Fitting an antibody to a DUF493 protein

This site on a DUF493 domain-containing protein from Bacteroidota poses a problem of polar chemistry. It spans a helix, a loop and a strand, all rich in groups that water already satisfies. A binder has to repay whatever hydrogen bonds it displaces.

The target: METDTTEERLTRLLENQQWPLRYMFKFIVPNRDGNVDKVNQLMPSNGKLSYKHTPNLQYVSITCVAQMHSAEEIVGITSRVVAIPGAMAL

The starting antibody Fv: VH: QVQLQESGGGLVQPRGSLKLSCAASGFTFSDYSMNWVRQAPGKGLEWVARIENKYDNYATYYADSVRDRFTISRDDSQSMLYLQMNNLKTEDTGIYYCVRVVGGHIMYYWGQGTTLTVSS VL: DIQLTQSPSSLAVSAGEKVTMNCKSSQNLSDEDDESNRLAWYRQKPGQSPKLLIYWALIRKSGVPDRFTGSGSGTDFTLTISSVQAEDLAVYYCKQSSYPPTFGGGTKLEIK

The two are predicted to dock like this:
Amino acid sequence: METDTTEERLTRLLENQQWPLRYMFKFIVPNRDGNVDKVNQLMPSNGKLSYKHTPNLQYVSITCVAQMHSAEEIVGITSRVVAIPGAMAL
Amino acid sequence: QVQLQESGGGLVQPRGSLKLSCAASGFTFSDYSMNWVRQAPGKGLEWVARIENKYDNYATYYADSVRDRFTISRDDSQSMLYLQMNNLKTEDTGIYYCVRVVGGHIMYYWGQGTTLTVSS
Amino acid sequence: DIQLTQSPSSLAVSAGEKVTMNCKSSQNLSDEDDESNRLAWYRQKPGQSPKLLIYWALIRKSGVPDRFTGSGSGTDFTLTISSVQAEDLAVYYCKQSSYPPTFGGGTKLEIK
């Protein structure tokens, strides 16, 4: 039993998809240290971005809806975002 | 590091033409929508034109003040943005900025600008 | 087209003072189902190109000092500088992102 990385798990979930597809990225980051801007800079350039604070204001939920052209693109973006301390992919 | 360098500005007579260029580096140019924004001397900022990336079929958009006189274009193989300006008027005088957006609409990266002067 | 009206057109303050400037939009700038208002603030120092400070009305660009704060929603937006410094001498512009994108007329900040 090997632990799957986020990359490996996403790659398997995206197997057999037809491309291009419209994908929704959703991340939660701590509401500090410019994290919202860090995430936004990593999103696809033509993505539709939006955000909401969690009710306790400690976190920000960031949504990006974009047309994606491969699993590698999605996995690459997700891996860079989750490298931000405290960031989570949903 | 994202870099945008405009060039091609100068002195032109009314009804003349000029082509501006913007050399881009530090990012995958073909993935991004690009804009021109201008600023008349001592005045505020005015959006001029936008060209979308390849995924939106390079669609173009123009401010009413320049429609039918200006043409925005790009060469993705050379990472270049262009603005062909025809039938120039004195009110076209100003600094022209090359702008890369983030998230499709945030004017995040700006060049240093190139100056156009339209004068008799 | 959406018009943005900035006030005041100019002001002068001493270093260390708090500054508030306003941007009023002719139309609501919020999107449904999110907190994003499509309003950004730029600083243009003399002889330089504009630099992004704040976008979505509230989000500070990475590297922008904490003294800069955006607030407001809908049609009324505010940029606040909590303790003005000499390098803040500039013109400040608001900008909205609907089509066509438009800028406010600017607020010129001088340091006494």

HC and LC mark the antibody's heavy and light chains, each numbered sequentially, and unlabelled residues belong to the target. Every structure and binding verdict here is computed, not measured. Each step is compared with the working design, the best so far.

Step 1 puts glutamine in place of HC Tyr55, histidine in place of LC Tyr55 and arginine in place of LC Ile59. The originals contact His69, Asp37 and Asn40, and Val36 and Tyr51, respectively. Will binding suffer?

Prediction: yes, severely. No reliable complex emerges, so the contacts cannot say which replacement is responsible.

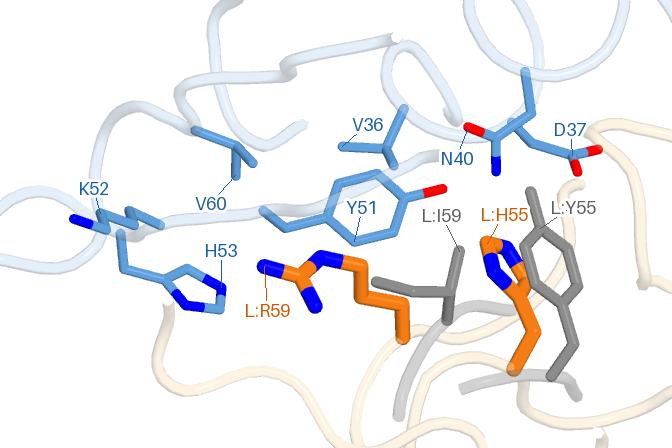
LC Arg59 and His55 near target Val36, Asp37, Asn40 and Tyr51, with old side chains gray, new ones orange and target residues blue. Here and below, any dashes link polar atoms that lie close in one sampled model; the text counts only contacts that most of the models share.

Step 2 puts lysine in place of HC Asp31, whose backbone hydrogen-bonds to Ser45, and glutamine in place of HC Ser33, which bonds to Asn46. Is this a weaker or stronger partner?

Prediction: apparently neither. The lysine only grazes Ser45, but the glutamine's backbone bonds to it, perhaps compensating.

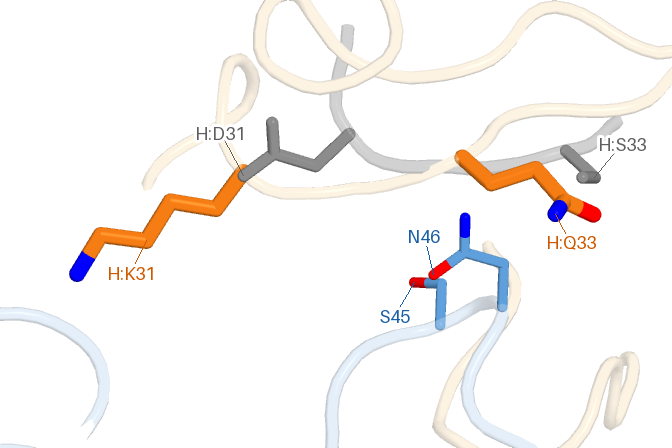
HC Lys31 and Gln33 beside target Ser45 and Asn46.

Step 3 again puts lysine in place of HC Asp31, the Ser45 contact, now with alanine in place of HC Tyr55, which rests against His69. What happens to binding?

Prediction: little changes. The backbone bond to Ser45 survives and alanine scarcely reaches His69, suggesting that this ring is dispensable.

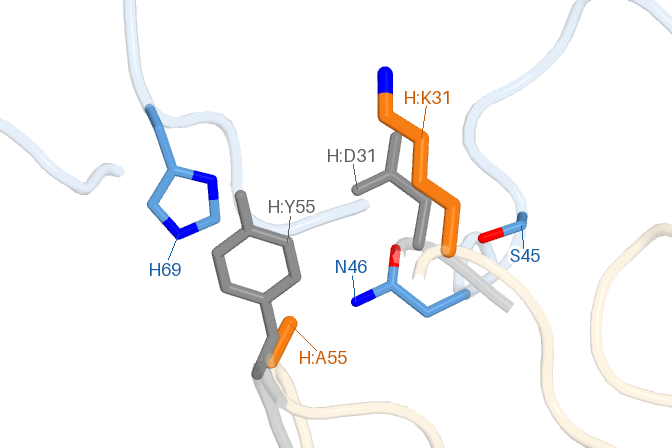
HC Lys31 and Ala55 with target Ser45, Asn46 and His69.

Step 4 puts methionine in place of both HC Val102, which brushes Asn40 and Gln41, and LC Trp56, which covers Asn40, Leu49, Ser50 and Tyr51. Will this bind worse?

Prediction: no, better, and it becomes the working design. HC Met102 lies against Asn40 and Gln41, LC Met56 keeps only Tyr51, and HC Gly103 gains a backbone bond with Ser45. The longer reach at HC 102 may fill a gap along the helix, though either replacement could contribute.

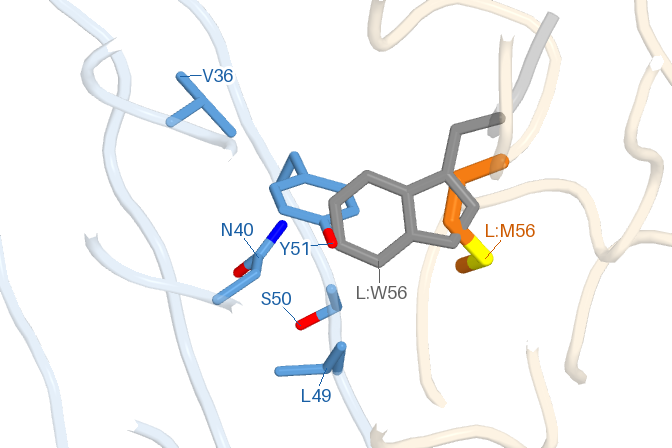
LC Met56 in place of tryptophan, near target Asn40, Leu49, Ser50 and Tyr51.

Step 5 puts threonine in place of HC Ser33, histidine in place of HC Tyr108 and tyrosine in place of LC Ser36. The first skims Ser45, the second hydrogen-bonds to Asp37 and Gln41, and the third touches Ser50 and bonds to Tyr51's backbone. Weaker or stronger?

Prediction: weaker, it appears. Threonine's backbone bonds to Ser45, but histidine merely leans on Gln41, and the new tyrosine on Tyr51 and His53. Lost hydrogen bonds to helix and strand are a plausible cost.

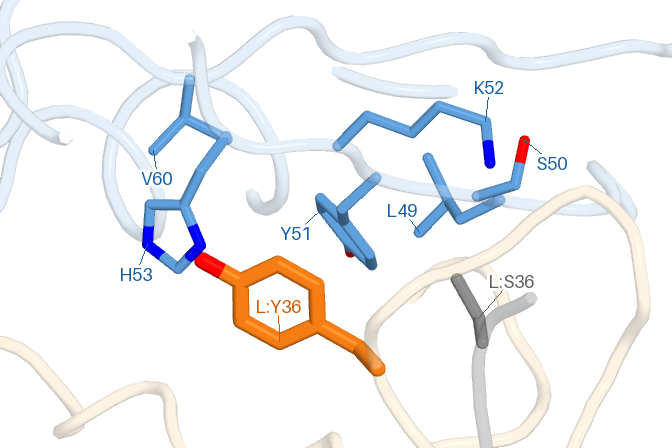
LC Tyr36 beside target Ser50, Tyr51 and His53.

Step 6 puts arginine in place of HC Met102, which lies against Asn40 and Gln41, and tryptophan in place of LC Asp33, which has no lasting contact. How does binding respond?

Prediction: it is impaired. Arginine bonds to the backbones of Asn40 and Met43, while tryptophan finds no steady partner. Those bonds may not repay pulling a charge out of water.

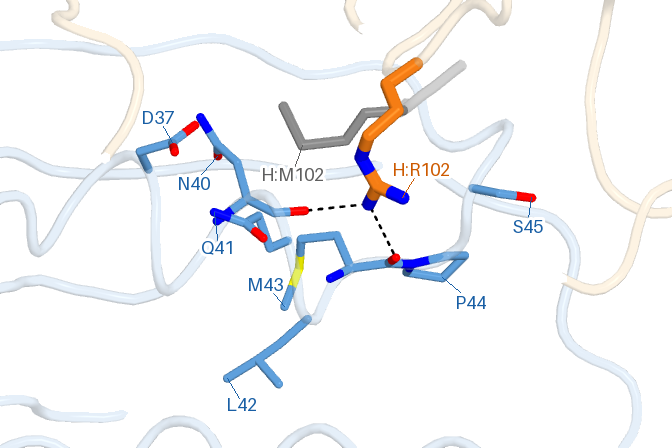
HC Arg102 among target Asn40, Gln41, Met43 and Ser45.

Step 7 puts lysine in place of both HC Tyr108, the partner of Asp37 and Gln41, and LC Arg60, which grazes Asp37. Is binding going to be worse?

Prediction: yes. LC Lys60 stays marginal, while HC Lys108 forms a salt bridge with Asp37 and touches Gln41. An ion pair seems a poor substitute for a ring that both covers and hydrogen-bonds to these residues.

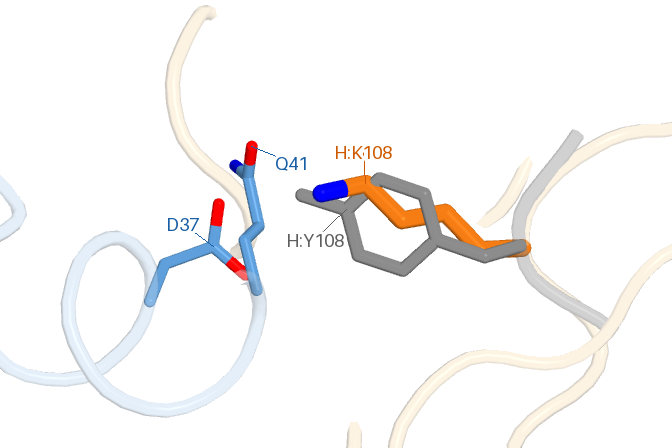
HC Lys108 facing target Asp37 and Gln41.

Step 8 puts glutamate in place of HC Tyr32, which rests on Ser45, and histidine in place of HC Ser33, which skims it. Is the variant weaker or stronger?

Prediction: neither, it seems. Glutamate hydrogen-bonds to Ser45, and histidine settles against Ser45 and Asn46. This polar loop apparently accepts varied neighbours.

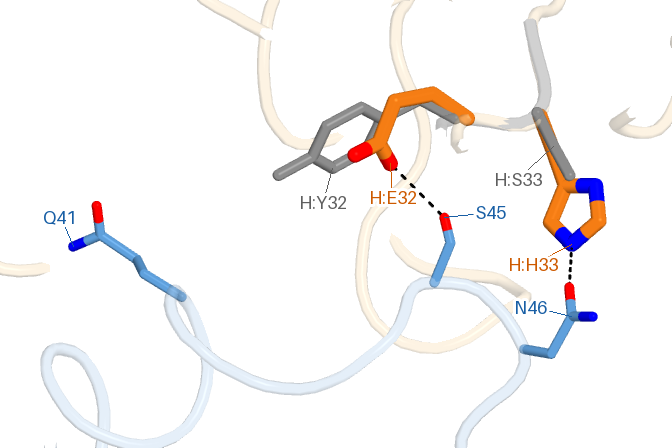
HC Glu32 and His33 near target Ser45 and Asn46.

Step 9 puts phenylalanine in place of HC Tyr108 and glycine in place of LC Tyr55. Both tyrosines hydrogen-bond to Asp37, the first also to Gln41 and the second to Asn40. What becomes of binding?

Prediction: it is greatly impaired, with no dependable binding arrangement. Removing both hydroxyls and one ring probably dismantles the hold on the helix, though the losses cannot be separated.

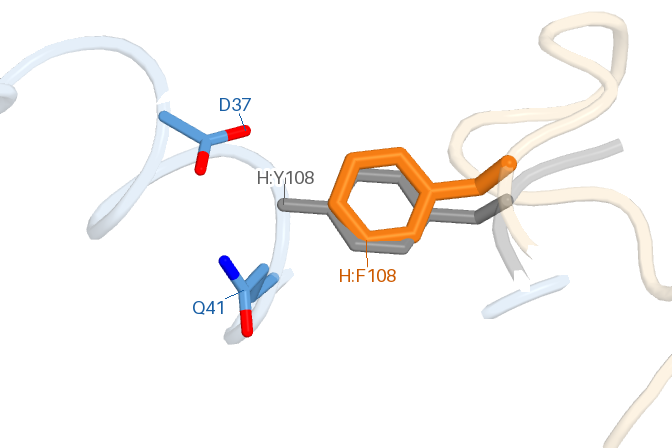
HC Phe108 with target Asp37 and Gln41.

Step 10 puts threonine in place of both HC Tyr109, which brushes Gln41, and LC Ser36, which bonds to Tyr51's backbone. It also puts glycine in place of LC Ser62, which bonds to Asp37. Will it bind worse?

Prediction: no, about equally. HC Thr109 loses contact, but LC Thr36 keeps the Tyr51 bond and LC Gly62 still holds Asp37 through its backbone, which may be enough.

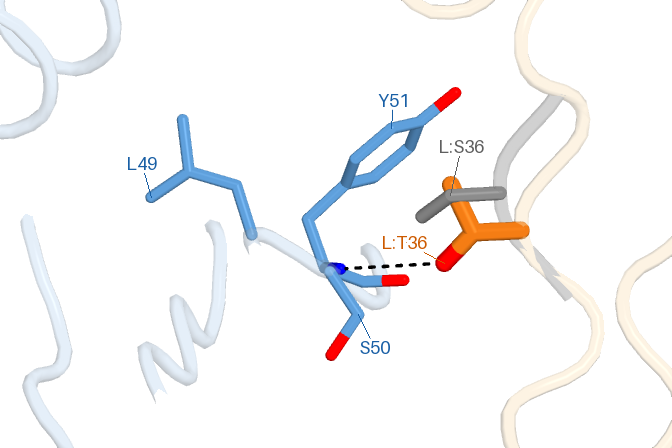
LC Thr36 beside target Leu49, Ser50 and Tyr51.

Step 11 puts lysine in place of HC Tyr55, methionine in place of LC Ser36 and glutamine in place of LC Tyr55. The originals contact His69, Ser50 and Tyr51, and Asp37 and Asn40, respectively. A weaker or stronger partner?

Prediction: much weaker. Lysine hardly reaches His69, and methionine trades the Tyr51 backbone bond for contact with Tyr51, His53 and Val60. Glutamine keeps the bonds to Asp37 and Asn40 but no longer covers Asp37, hinting that the ring matters too.

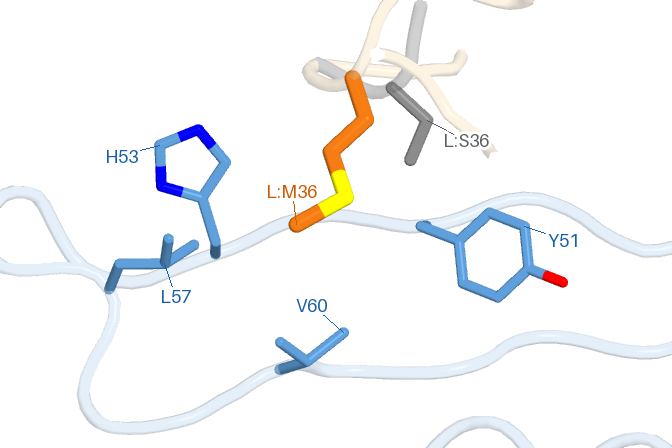
LC Met36 near target Tyr51, His53 and Val60, with the old binder laid onto the new pose.

Step 12 puts lysine in place of HC Asp31 and alanine in place of HC Gly103, both backbone-bonded to Ser45. It also puts aspartate in place of LC Glu35, which touches Lys52. How does binding fare?

Prediction: it improves, making this the working design. Alanine nestles against Ser45, Gly47 and Leu49, while aspartate hydrogen-bonds to Tyr51 and His53. Lysine keeps its backbone bond and was in two neutral variants, so the snug methyl and shorter acid are likelier contributors.

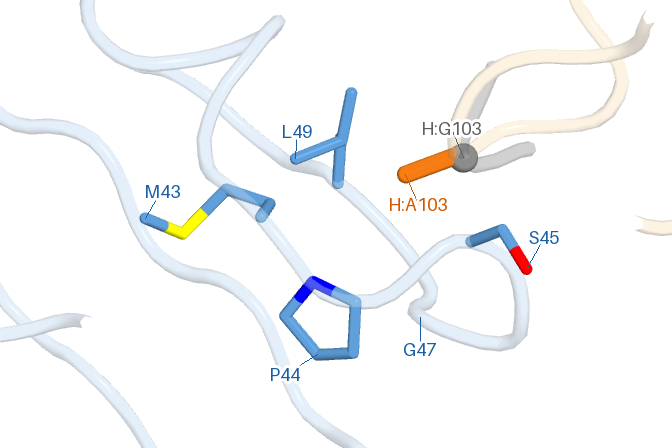
HC Ala103 beside target Ser45, Gly47 and Leu49.

Step 13 puts proline in place of HC Gly104, backbone-bonded to Gly47, tyrosine in place of LC Leu58 and serine in place of LC Lys61. The latter two originals graze His53 and Asp37, respectively. Does binding get worse?

Prediction: yes, far worse. The antibody shifts, with tyrosine reaching Asn31, His53 and Leu57 and serine bonding to Asp37. The Gly47 bond disappears, and proline, rigid and lacking a backbone NH, may be responsible.

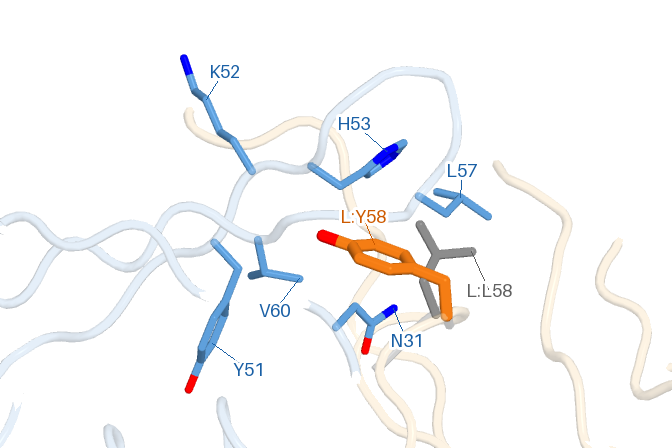
LC Tyr58 near target Asn31, His53 and Leu57, with the old binder laid onto the new pose.

Step 14 puts methionine in place of HC Asp56, serine in place of LC Asp31 and valine in place of LC Ile59. The originals skim Asn46, form a salt bridge with Lys48, and rest on Val36 and Tyr51, respectively. Weaker or stronger?

Prediction: apparently neither. Methionine meets Asn46, and valine preserves the hydrophobic contact. The salt bridge vanishes, so it is either minor or compensated.

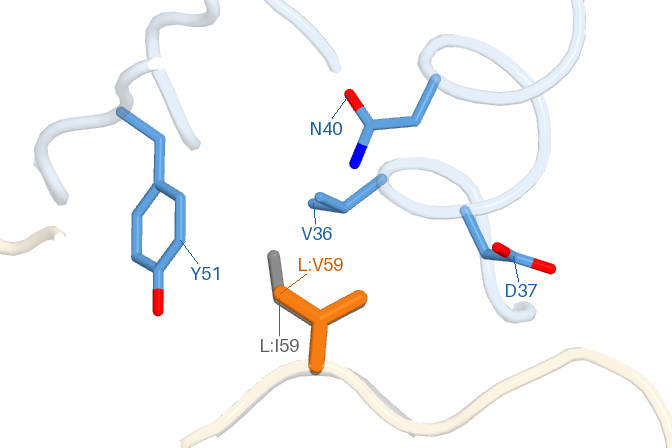
LC Val59 against target Val36, Asp37 and Tyr51.

Step 15 puts tyrosine in place of HC Ala103, which sits against Ser45, Gly47 and Leu49, and leucine in place of LC Arg38, which has no steady partner. What is the effect on binding?

Prediction: a large loss. Leucine stays unengaged, while tyrosine reaches toward Asp37, Asn40 and Gln41, and HC Lys31 and Asn53 lose their bonds to Ser45. The ring probably outgrows alanine's niche.

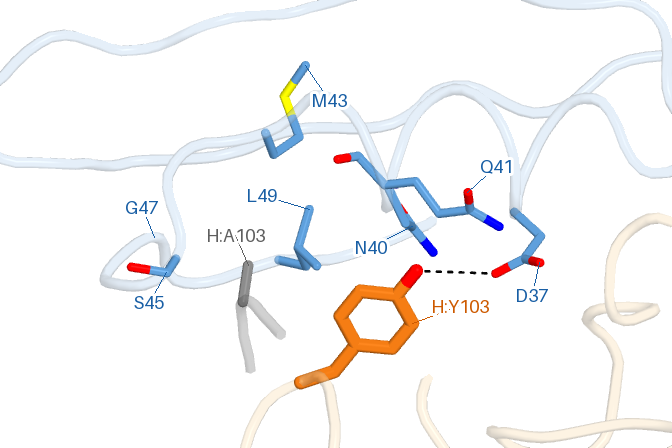
HC Tyr103 among target Asp37, Asn40, Gln41 and Leu49.

Step 16 puts leucine in place of HC Tyr108, bonded to Asp37 and Gln41, and methionine in place of LC Asp35, bonded to Tyr51 and His53. Will this variant bind worse?

Prediction: yes. Leucine only brushes Gln41, and methionine lies on Tyr51 and His53 without hydrogen bonds. Nonpolar contact seems insufficient for these polar partners.

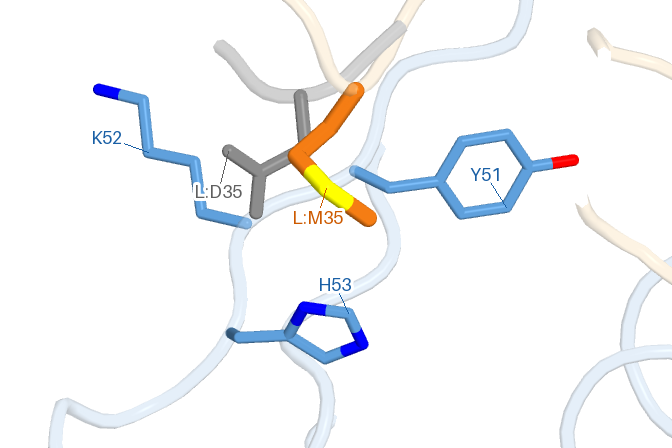
LC Met35 beside target Tyr51, Lys52 and His53.

Step 17 restores valine in place of HC Met102, which covers Asn40 and Gln41, and glycine in place of HC Ala103, which meets Ser45, Gly47 and Leu49. Is the result weaker or stronger?

Prediction: much weaker, it appears. Both smaller residues only skim the target, and new hydrogen bonds elsewhere do not compensate. This supports the value of the methionine and alanine as a pair.

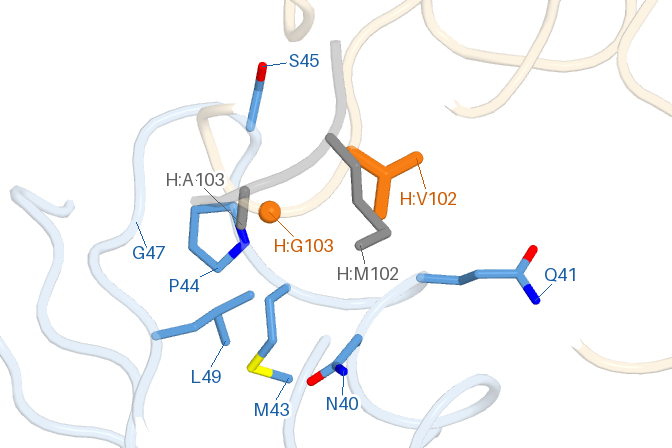
HC Val102 and Gly103 near target Asn40, Gln41, Ser45, Gly47 and Leu49.

The best design comes from step 12, carrying HC Lys31, Met102 and Ala103 with LC Asp35 and Met56. It is predicted to bind far better than the start, through a confidently modelled interface.

Its sequence: VH: QVQLQESGGGLVQPRGSLKLSCAASGFTFSKYSMNWVRQAPGKGLEWVARIENKYDNYATYYADSVRDRFTISRDDSQSMLYLQMNNLKTEDTGIYYCVRVMAGHIMYYWGQGTTLTVSS VL: DIQLTQSPSSLAVSAGEKVTMNCKSSQNLSDEDDDSNRLAWYRQKPGQSPKLLIYMALIRKSGVPDRFTGSGSGTDFTLTISSVQAEDLAVYYCKQSSYPPTFGGGTKLEIK

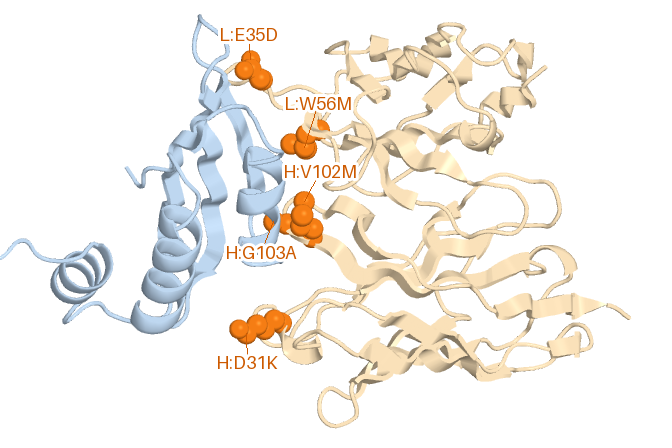
The final complex, target pale blue and binder pale orange, with side chains that differ from the start as orange spheres.

The predictions favor tyrosines at HC 108 and LC 55, giving the helix's Asp37, Asn40 and Gln41 both rings and hydroxyls. They favor methionine at HC 102 along that helix, with alanine at HC 103 and glycine at HC 104 against the loop at Gly47. Along the strand, they favor aspartate at LC 35 and a small hydroxyl-bearing residue at LC 36 for hydrogen bonds, with isoleucine or valine at LC 59 over Val36 and Tyr51. HC 31 to 33 and HC 55 look more forgiving.

Since the replacements came in groups, individual blame remains an inference. Still, the predictions argue against replacing either helix-facing tyrosine, putting arginine at HC 102, crowding HC 103 or LC 36, introducing proline at HC 104, or trading the strand's hydrogen bonds for nonpolar bulk.